Replacements in an antibody Fv modelled against a TIGR00725 family protein

The target, a TIGR00725 family protein, has this sequence: MRKVIVSIIGPSQPSKEVAETAYQVGKLVGARGWVLLSGGRTGVAEWASRGAKESGGLTVGVLPEATPESANPYIDIAIPSGMHEARNFIVVNAADAVIAIGTSFGTISEMAMALRIGKFMVGLHIPKPFILPVREVDSPEEAVSIVAEYLEGRKR

The starting heavy chain (HC) and light chain (LC), each numbered sequentially, are: VH: QVQLQQSGAELVRAGSSVKMSCKASGYTFTKHEINWVKQRPGQGLEWIGYIFPGNGGTSYNEKFKGKTTLTVDRSSSTAYMQLRSLTSEDAAVYFCARRSMKKEKKKIYAMDSWGQGTTLTVSS VL: DIQMTQTTSSLSASLGDRVTISCRASQDVFAFVNWYQQKPDGTVKLLIYYSSNLASGVPSRFSGSGSGTDYSLTISNLEHEDIATYFCQQHFSIDRTFGGGTKLEIK

The predicted pose of the binder on its target:
């Protein structure tokens, strides 16, 4: 059976509050047995990967570089794409669901990609008002529960 | 077989600094966090922060930012904690503990090995 | 910060008794709770991780349970070596927090 992939997108330099959210989301994703996928670098990707590993989850990073050396220390499987910022489409497209945590130019571009290709996505720490129609939630547990409900409905 | 051997008791004047050590053996030092915990006399345990020896990454309890600095020496498998600007509130036993990232079917993320503690006394 | 409360600070029991030590979190911690034993000589040992899993080398008379905000450690068939202080700890958040401890004494 193919494992569920949940992609985490978010800034490379998060506030402490955004980092805390990423860490807790990561723990809940890993606890559900889902694969946590990210760009494999710093910030939200690193905190979420750490959370997933601490709950026993498998972590994957799709790196911009052609070698795996830039992966944060919490990545189990580092995929060096060599595509630089274009690899962001792989992160989004590989997902069964996307959780966006905070905003940056890079994160907003990934949100737009997810919406354009019809990926199920929820957001945390999304500014209001926000020009993209991102489904906002208020807590890590709400994000993961809504993803779980979506994935269960999809299996039917 | 995992052992964390902490440096001996310290008596240090208020206002000065102290640096205590935690030497690890019996496992791959760079693969597991070292956490530090404070216990004042007759009181419970208080988490100070951690350092991941593999990359030197740290996180600190907000109460200890500016008070503490965590470092490692990978070649000697030793973690260090420096406390600065000592006051009577810093008099306590300080533990180092490994937070396990050990490979089992389900990875265990807990403080599974503790040092014996280092007692700090602060003189006025 | 997530607070962990052990309302019972000390507890007396007889050899062979079954005792339960409680710990309440200020919010749901999703079973990310560990239990530690501190012996009278000050040494600290992990007993239970992730709410209910027995750590390696810990006797099966120790068990943990709980969910949401309420967690407990149970010691069955109490023995002399169980004289210690017991601490819960949450690790759901980046900042770890411990309960205040429950000191167990044998009558």
């Amino acid at each position: 059976m193919r494992k569920v992939i949940v992609s985490i997108i978010g800034p490379s330099q998060p506030s402490k509050e955004v980092a805390e959210t990423a860490y807790q989301v990561g723990k809940l994703v890993g606890a559900r047995g889902w694969v946590l996928l990210s760009g494999g670098r710093t910030g939200v990707a690193e905190w979420a990967s750490r959370g997933a590993k601490e709950s026993g989850g498998l972590t994957v990073g799709v790196l911009p570089e052609a070698t795996p050396e830039s992966a944060n220390p919490y990545i189990d499987i580092a995929i060096p794409s060599g595509m630089h910022e274009a690899r962001n489409f792989i992160v989004v497209n590989a997902a069964d669901a996307v959780i966006a945590i905070g905003t940056s130019f890079g994160t907003i571009s990934e949100m737009a990609m997810a919406l354009r290709i019809g990926k199920f996505m929820v957001g945390l720490h999304i500014p209001k008002p926000f020009i993209l129609p991102v489904r906002e939630v208020d807590s890590p547990e709400e994000a993961v529960s809504i993803v779980a409900e979506y994935l269960e409905g999809r299996k039917r | 077989q995992v052992q964390l051997q902490q440096s001996g008791a310290e008596l240090v004047r208020a206002g000065s600094s102290v640096k205590m050590s935690c030497k690890a053996s019996g496992y791959t030092f760079t693969k597991h966090e070292i956490n530090w915990v404070k216990q004042r006399p007759g009181q419970g345990l208080e988490w100070i922060g951690y350092i991941f020896p593999g990359n030197g990454g740290t996180s600190y309890n907000e109460k200890f930012k500016g008070k503490t600095t965590l470092t490692v020496d990978r070649s000697s498998s030793t973690a260090y904690m420096q406390l600065r600007s000592l006051t009577s509130e810093d008099a306590a036993v300080y533990f180092c503990a490994r937070r396990s990232m050990k490979k089992e079917k389900k990875k265990i993320y807990a403080m599974d090995s503790w040092g014996q503690g280092t007692t700090l006394t602060v003189s006025s | 910060d997530i607070q962990m409360t052990q309302t019972t600070s000390s507890l007396s029991a007889s050899l062979g008794d079954r005792v339960t030590i409680s710990c309440r979190a200020s919010q749901d911690v999703f079973a990310f709770v560990n239990w530690y034993q501190q012996k009278p000589d000050g040494t600290v040992k992990l007993l239970i991780y992730y709410s209910s899993n027995l750590a390696s080398g810990v006797p099966s008379r120790f068990s943990g349970s709980g969910s949401g905000t309420d967690y407990s450690l149970t010691i069955s068939n109490l023995e002399h070596e169980d004289i210690a202080t017991y601490f819960c700890q949450q690790h759901f958040s980046i900042d770890r927090t411990f309960g205040g401890g429950t000191k167990l004494e044998i009558k």

All structures and effects described here come from computation, not from experiment.

Is LC S93M bad news for binding? Yes, predicted binding suffers badly. LC S93, in CDR-L3, only grazes E20, Y23 and Q24 on a target helix, whereas methionine rests against E20. A long, nonpolar side chain may be a poor fit beside that acid, though the contacts do not explain so large a loss. The starting design remains the incumbent, the best so far.

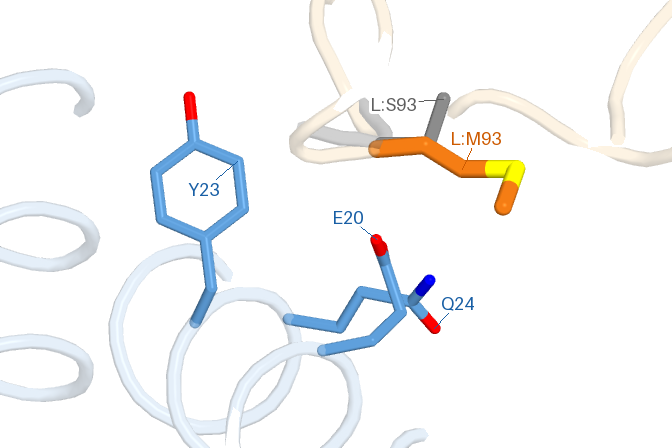
LC S93M near target E20, Y23 and Q24, with the old side chain gray, the new one orange and the target's residues blue. The close-ups each come from a single predicted structure, whose polar contacts are dashed; the text counts only contacts that most of the models share.

True or false: relative to the incumbent, LC R96M would favor binding. True, in the prediction. This CDR-L3 arginine hydrogen bonds to target Y23 and forms a salt bridge with target E54, but it also sits near the positive target R50. Methionine makes no lasting contact. Nearby, LC H91 gains hydrogen bonds to target Y23 and E54, and HC E33 gains one to target Y74, while HC Y109 loses its bond to the backbone of target K53. Relief of repulsion and the rearranged bonds plausibly outweigh the lost salt bridge. LC R96M is carried forward.

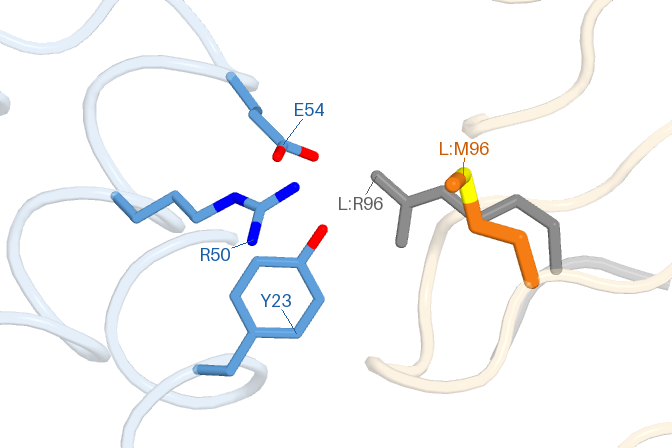
LC R96M with target Y23, R50 and E54.

Is HC I108G harmful or helpful? Neither, apparently: computed binding is about the same. The isoleucine, in CDR-H3, has no persistent contact with the target, and glycine forms a backbone-to-backbone hydrogen bond with target E54. That bond brings no clear benefit, perhaps because a more flexible loop costs more to hold in place. The incumbent stays.

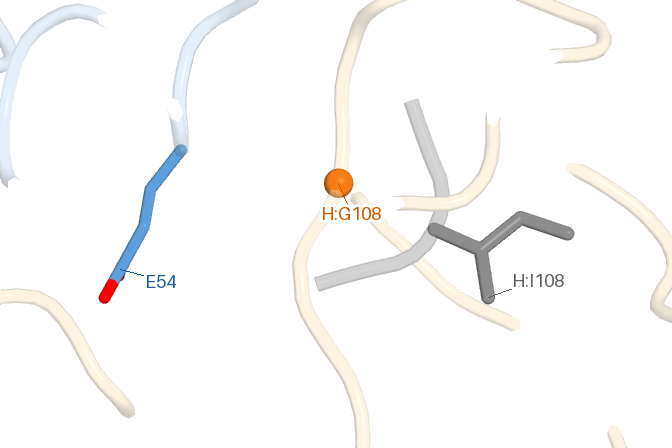
HC I108G near target E54, with the old binder laid onto the new pose.

Does HC Y50L + HC Y109L spell trouble for binding? Yes, binding is predicted to weaken. HC Y50, in CDR-H2, lies against target R50 and hydrogen bonds to it, while leucine hardly reaches it. HC Y109, in CDR-H3, hydrogen bonds to target K53 and leans on K53 and E54; leucine keeps only the E54 contact. HC E33 also ends up near the like charge of target E54. Leucine lacks tyrosine's ring and hydroxyl, which may explain the loss, but the two replacements cannot be judged separately. Neither is kept.

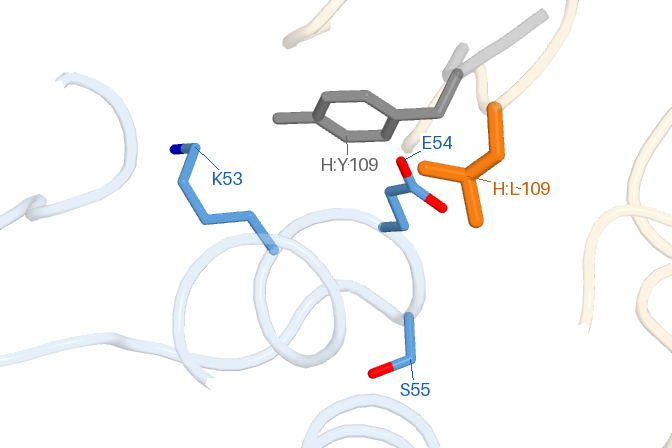
HC Y109L with target K53, E54 and S55.

True or false: HC E33L + HC Y50K would improve on the incumbent. False; the pair is predicted to disfavor binding strongly. HC E33, in CDR-H1, has a salt bridge with target R50 and a hydrogen bond to target Y74, and leucine offers neither. Lysine at HC 50 trades tyrosine's contacts with target R50 for a nearby positive charge. LC H91 also loses its bonds to target Y23 and E54. Together the replacements probably turn a welcoming site for the target's arginine into a repulsive one, and both are dropped.

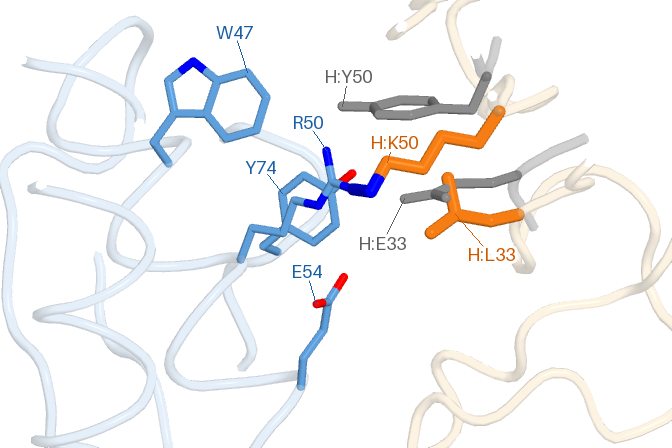
HC E33L + HC Y50K with target W47, R50, E54 and Y74.

Does LC S93M + LC I94L help or harm? It harms, apparently, with a large fall in predicted binding. Methionine again settles against target E20. Leucine keeps most of what LC I94 does in CDR-L3, a backbone hydrogen bond to target E20 and contact with E20, Y23 and W47, but it misses target A19. Since LC S93M fares very poorly alone, it is the likelier cause, and little can be concluded about leucine. The incumbent is unchanged.

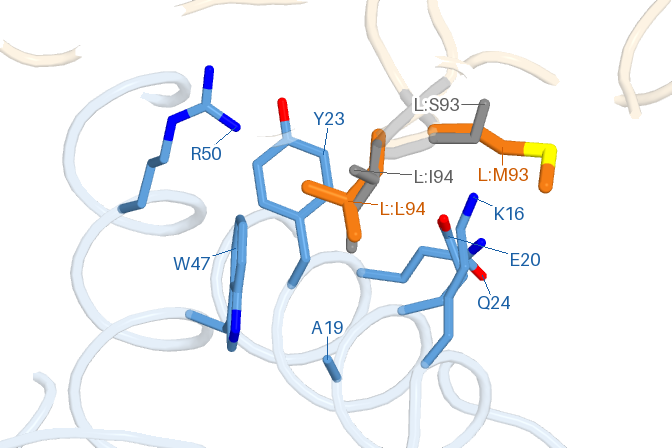
LC S93M + LC I94L with target K16, A19, E20, Y23, Q24, W47 and R50.

Is LC I94M bad news for binding? No, the prediction is neutral. Methionine preserves isoleucine's contacts and extends to target K16. Meanwhile LC H91 loses a hydrogen bond to target K27, and the backbone of LC F92 gains one. The patch around target Y23 and W47 seems to accept either hydrophobic side chain, with no reward for extra reach. Isoleucine stays.

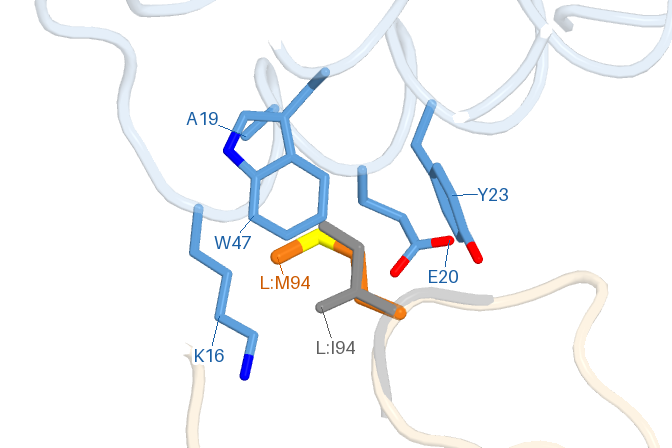
LC I94M with target K16, A19, E20, Y23 and W47.

True or false: LC F92L would favor binding. False; modelled binding declines. The CDR-L3 phenylalanine spreads across target Q24, K27 and L28, while leucine reaches only Q24. A new hydrogen bond from LC S93 to target E20 does not make up the difference. The broad ring is probably needed to cover this face of the helix, and it is retained.

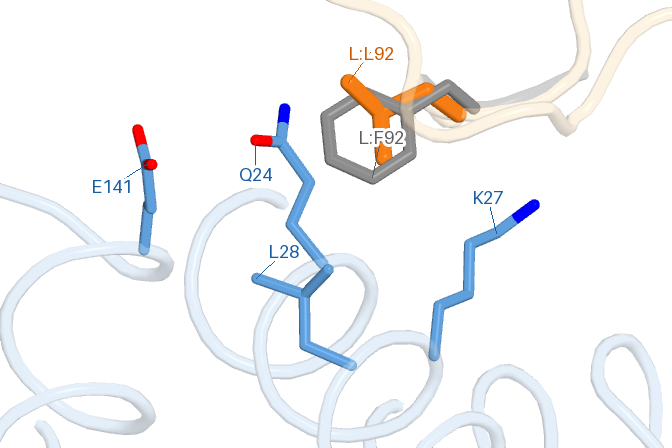
LC F92L with target Q24, K27, L28 and E141.

Is HC R99L harmful or helpful? Apparently neither, as predicted binding hardly moves. This CDR-H3 arginine forms a salt bridge with target E54 but lies near the positive target K27 and R50. Leucine merely brushes R50. LC F32 gains contact with target E54, and LC H91 loses a bond to target K27. Attraction and repulsion may roughly cancel here, so removing both changes little. The incumbent keeps its arginine.

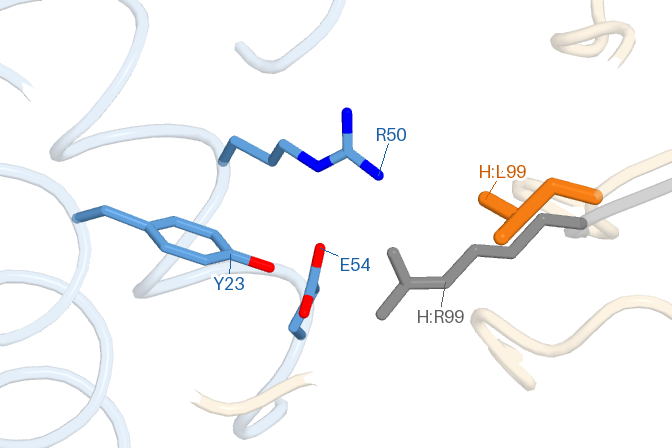
HC R99L with target Y23, R50 and E54.

Is LC F32L bad news for binding? Yes, it is expected to suffer heavily. LC F32, in CDR-L1, touches both target K27 and S55, which lie on different helices, and leucine holds on to K27 alone. A flat ring may bridge the two in a way that a shorter, branched side chain cannot, although the penalty is large for the visible change. The replacement is discarded.

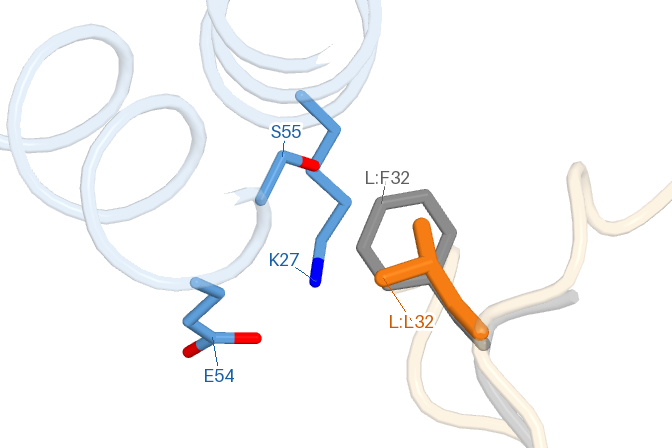
LC F32L with target K27, E54 and S55.

True or false: HC Y50W + LC I94V would bind better than the incumbent. False; the predicted binding is weaker. Tryptophan contacts target W47 and R50 but lacks tyrosine's hydrogen bond to R50. Valine keeps isoleucine's contacts except the one with target A19. Elsewhere, HC E33 loses its bond to target Y74 and LC S93 gains one to target E20. The missing hydroxyl, the reduced hydrophobic cover or both could be responsible. Neither replacement goes forward.

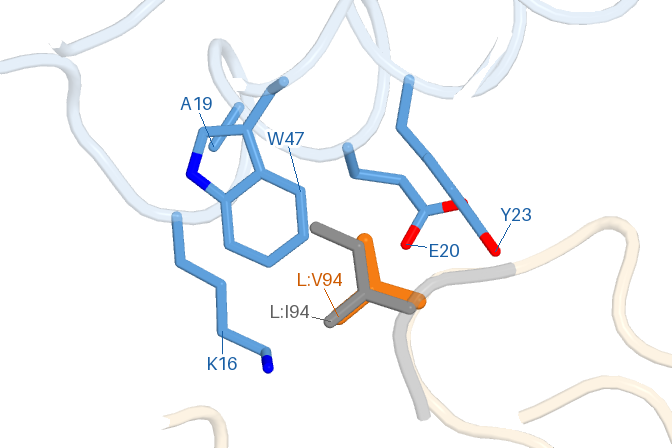
LC I94V with target K16, A19, E20, Y23 and W47.

Does HC E33D help or harm? Neither, it seems: the computed result is level with the incumbent. The shorter acid keeps the salt bridge with target R50 but gives up the hydrogen bond to target Y74. HC M101 gains contact with target K53 and LC S93 bonds to target E20, while LC H91 lets go of target E54. This suggests that charge matters more than length at HC 33. The incumbent stands.

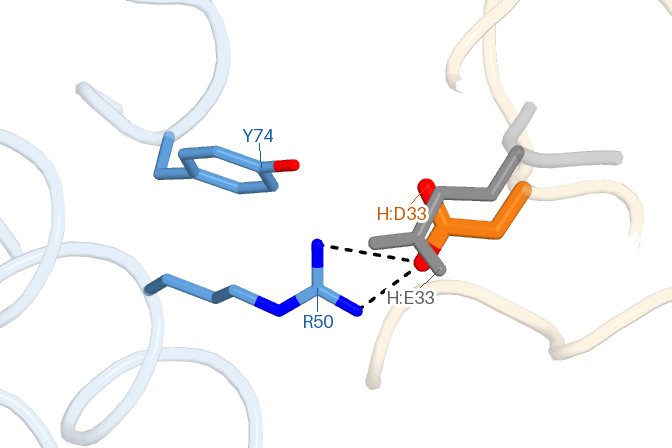
HC E33D with target R50 and Y74.

Is HC E33D + HC I108G bad news for binding? No, good news: predicted binding rises. Aspartate again pairs with target R50 and loses Y74, and now lies near the like charge of target E54. Glycine only skims E54. HC M101 shifts from target Y74 to E54 and LC S93 bonds to target E20, while HC E62 loses its salt bridge with target K16 and LC H91 its bond to E54. Each replacement is neutral alone, so the gain appears to need both, and these mixed contact changes do not explain it. The pair joins LC R96M in the new incumbent.

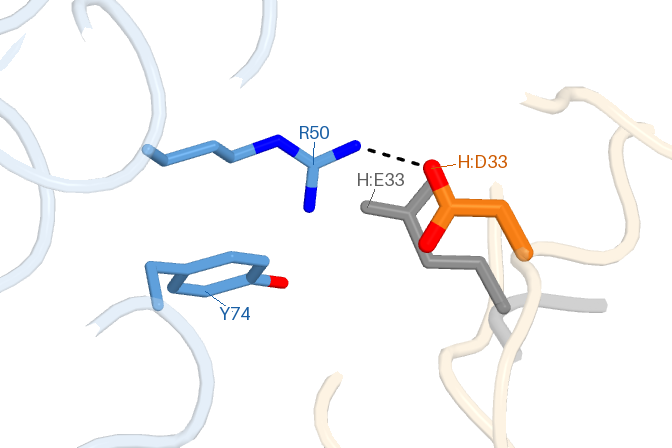
HC E33D with target R50 and Y74.

True or false: relative to the incumbent, HC Y109G would favor binding. True, according to the model. By now the tyrosine rests only on target E54, which glycine scarcely touches. The gains come elsewhere in CDR-H3: HC M101 regains target Y74, HC K103 forms a salt bridge with target D76, and HC K106 meets target S55. Adjacent glycines may let the loop bend toward these residues. HC Y109G is kept.

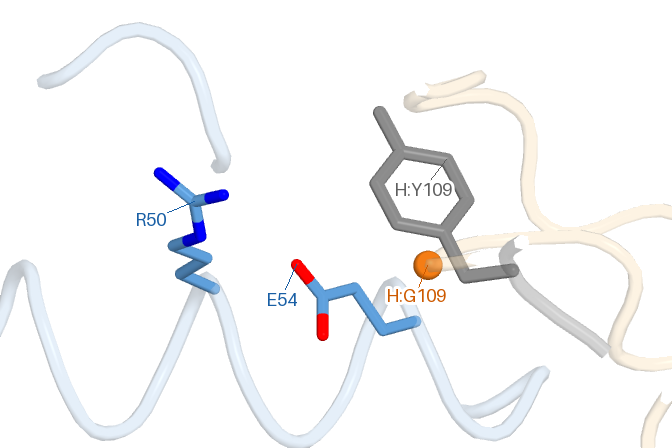
HC Y109G with target R50 and E54.

The best design overall carries HC E33D + HC I108G + HC Y109G + LC R96M. It is predicted to bind far better than the start, with a confidently modelled interface, and its sequences are: VH: QVQLQQSGAELVRAGSSVKMSCKASGYTFTKHDINWVKQRPGQGLEWIGYIFPGNGGTSYNEKFKGKTTLTVDRSSSTAYMQLRSLTSEDAAVYFCARRSMKKEKKKGGAMDSWGQGTTLTVSS VL: DIQMTQTTSSLSASLGDRVTISCRASQDVFAFVNWYQQKPDGTVKLLIYYSSNLASGVPSRFSGSGSGTDYSLTISNLEHEDIATYFCQQHFSIDMTFGGGTKLEIK

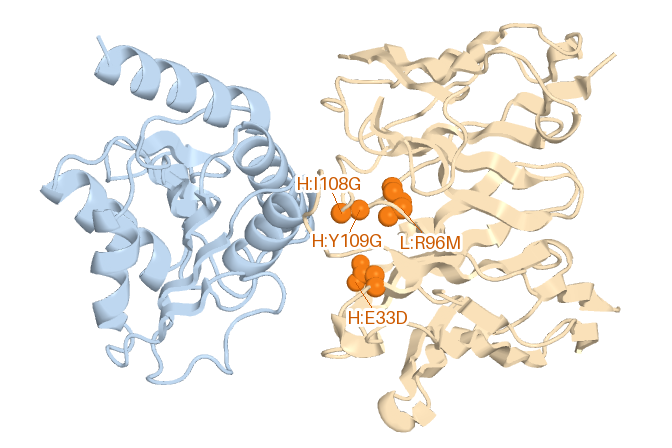
The whole final complex, with the target pale blue, the binder pale orange and the side chains that differ from the start as orange spheres.

For this target, the predictions favor aromatic rings at LC 32, across target K27 and S55, and at LC 92, over target Q24 and L28; leucine falls short at both. They favor a small serine at LC 93 beside target E20, and isoleucine or methionine at LC 94 against target Y23 and W47. Target R50 appears best served by an acid at HC 33 and tyrosine at HC 50, though that tyrosine is only ever replaced alongside another residue. In CDR-H3, the predictions favor glycines at HC 108 and 109, in combination with HC D33, with the loop reaching target S55, Y74 and D76. They argue against methionine at LC 93 and against crowding target R50 with positive charge: neutral methionine beats arginine at LC 96, while at HC 99 arginine and leucine come out about even.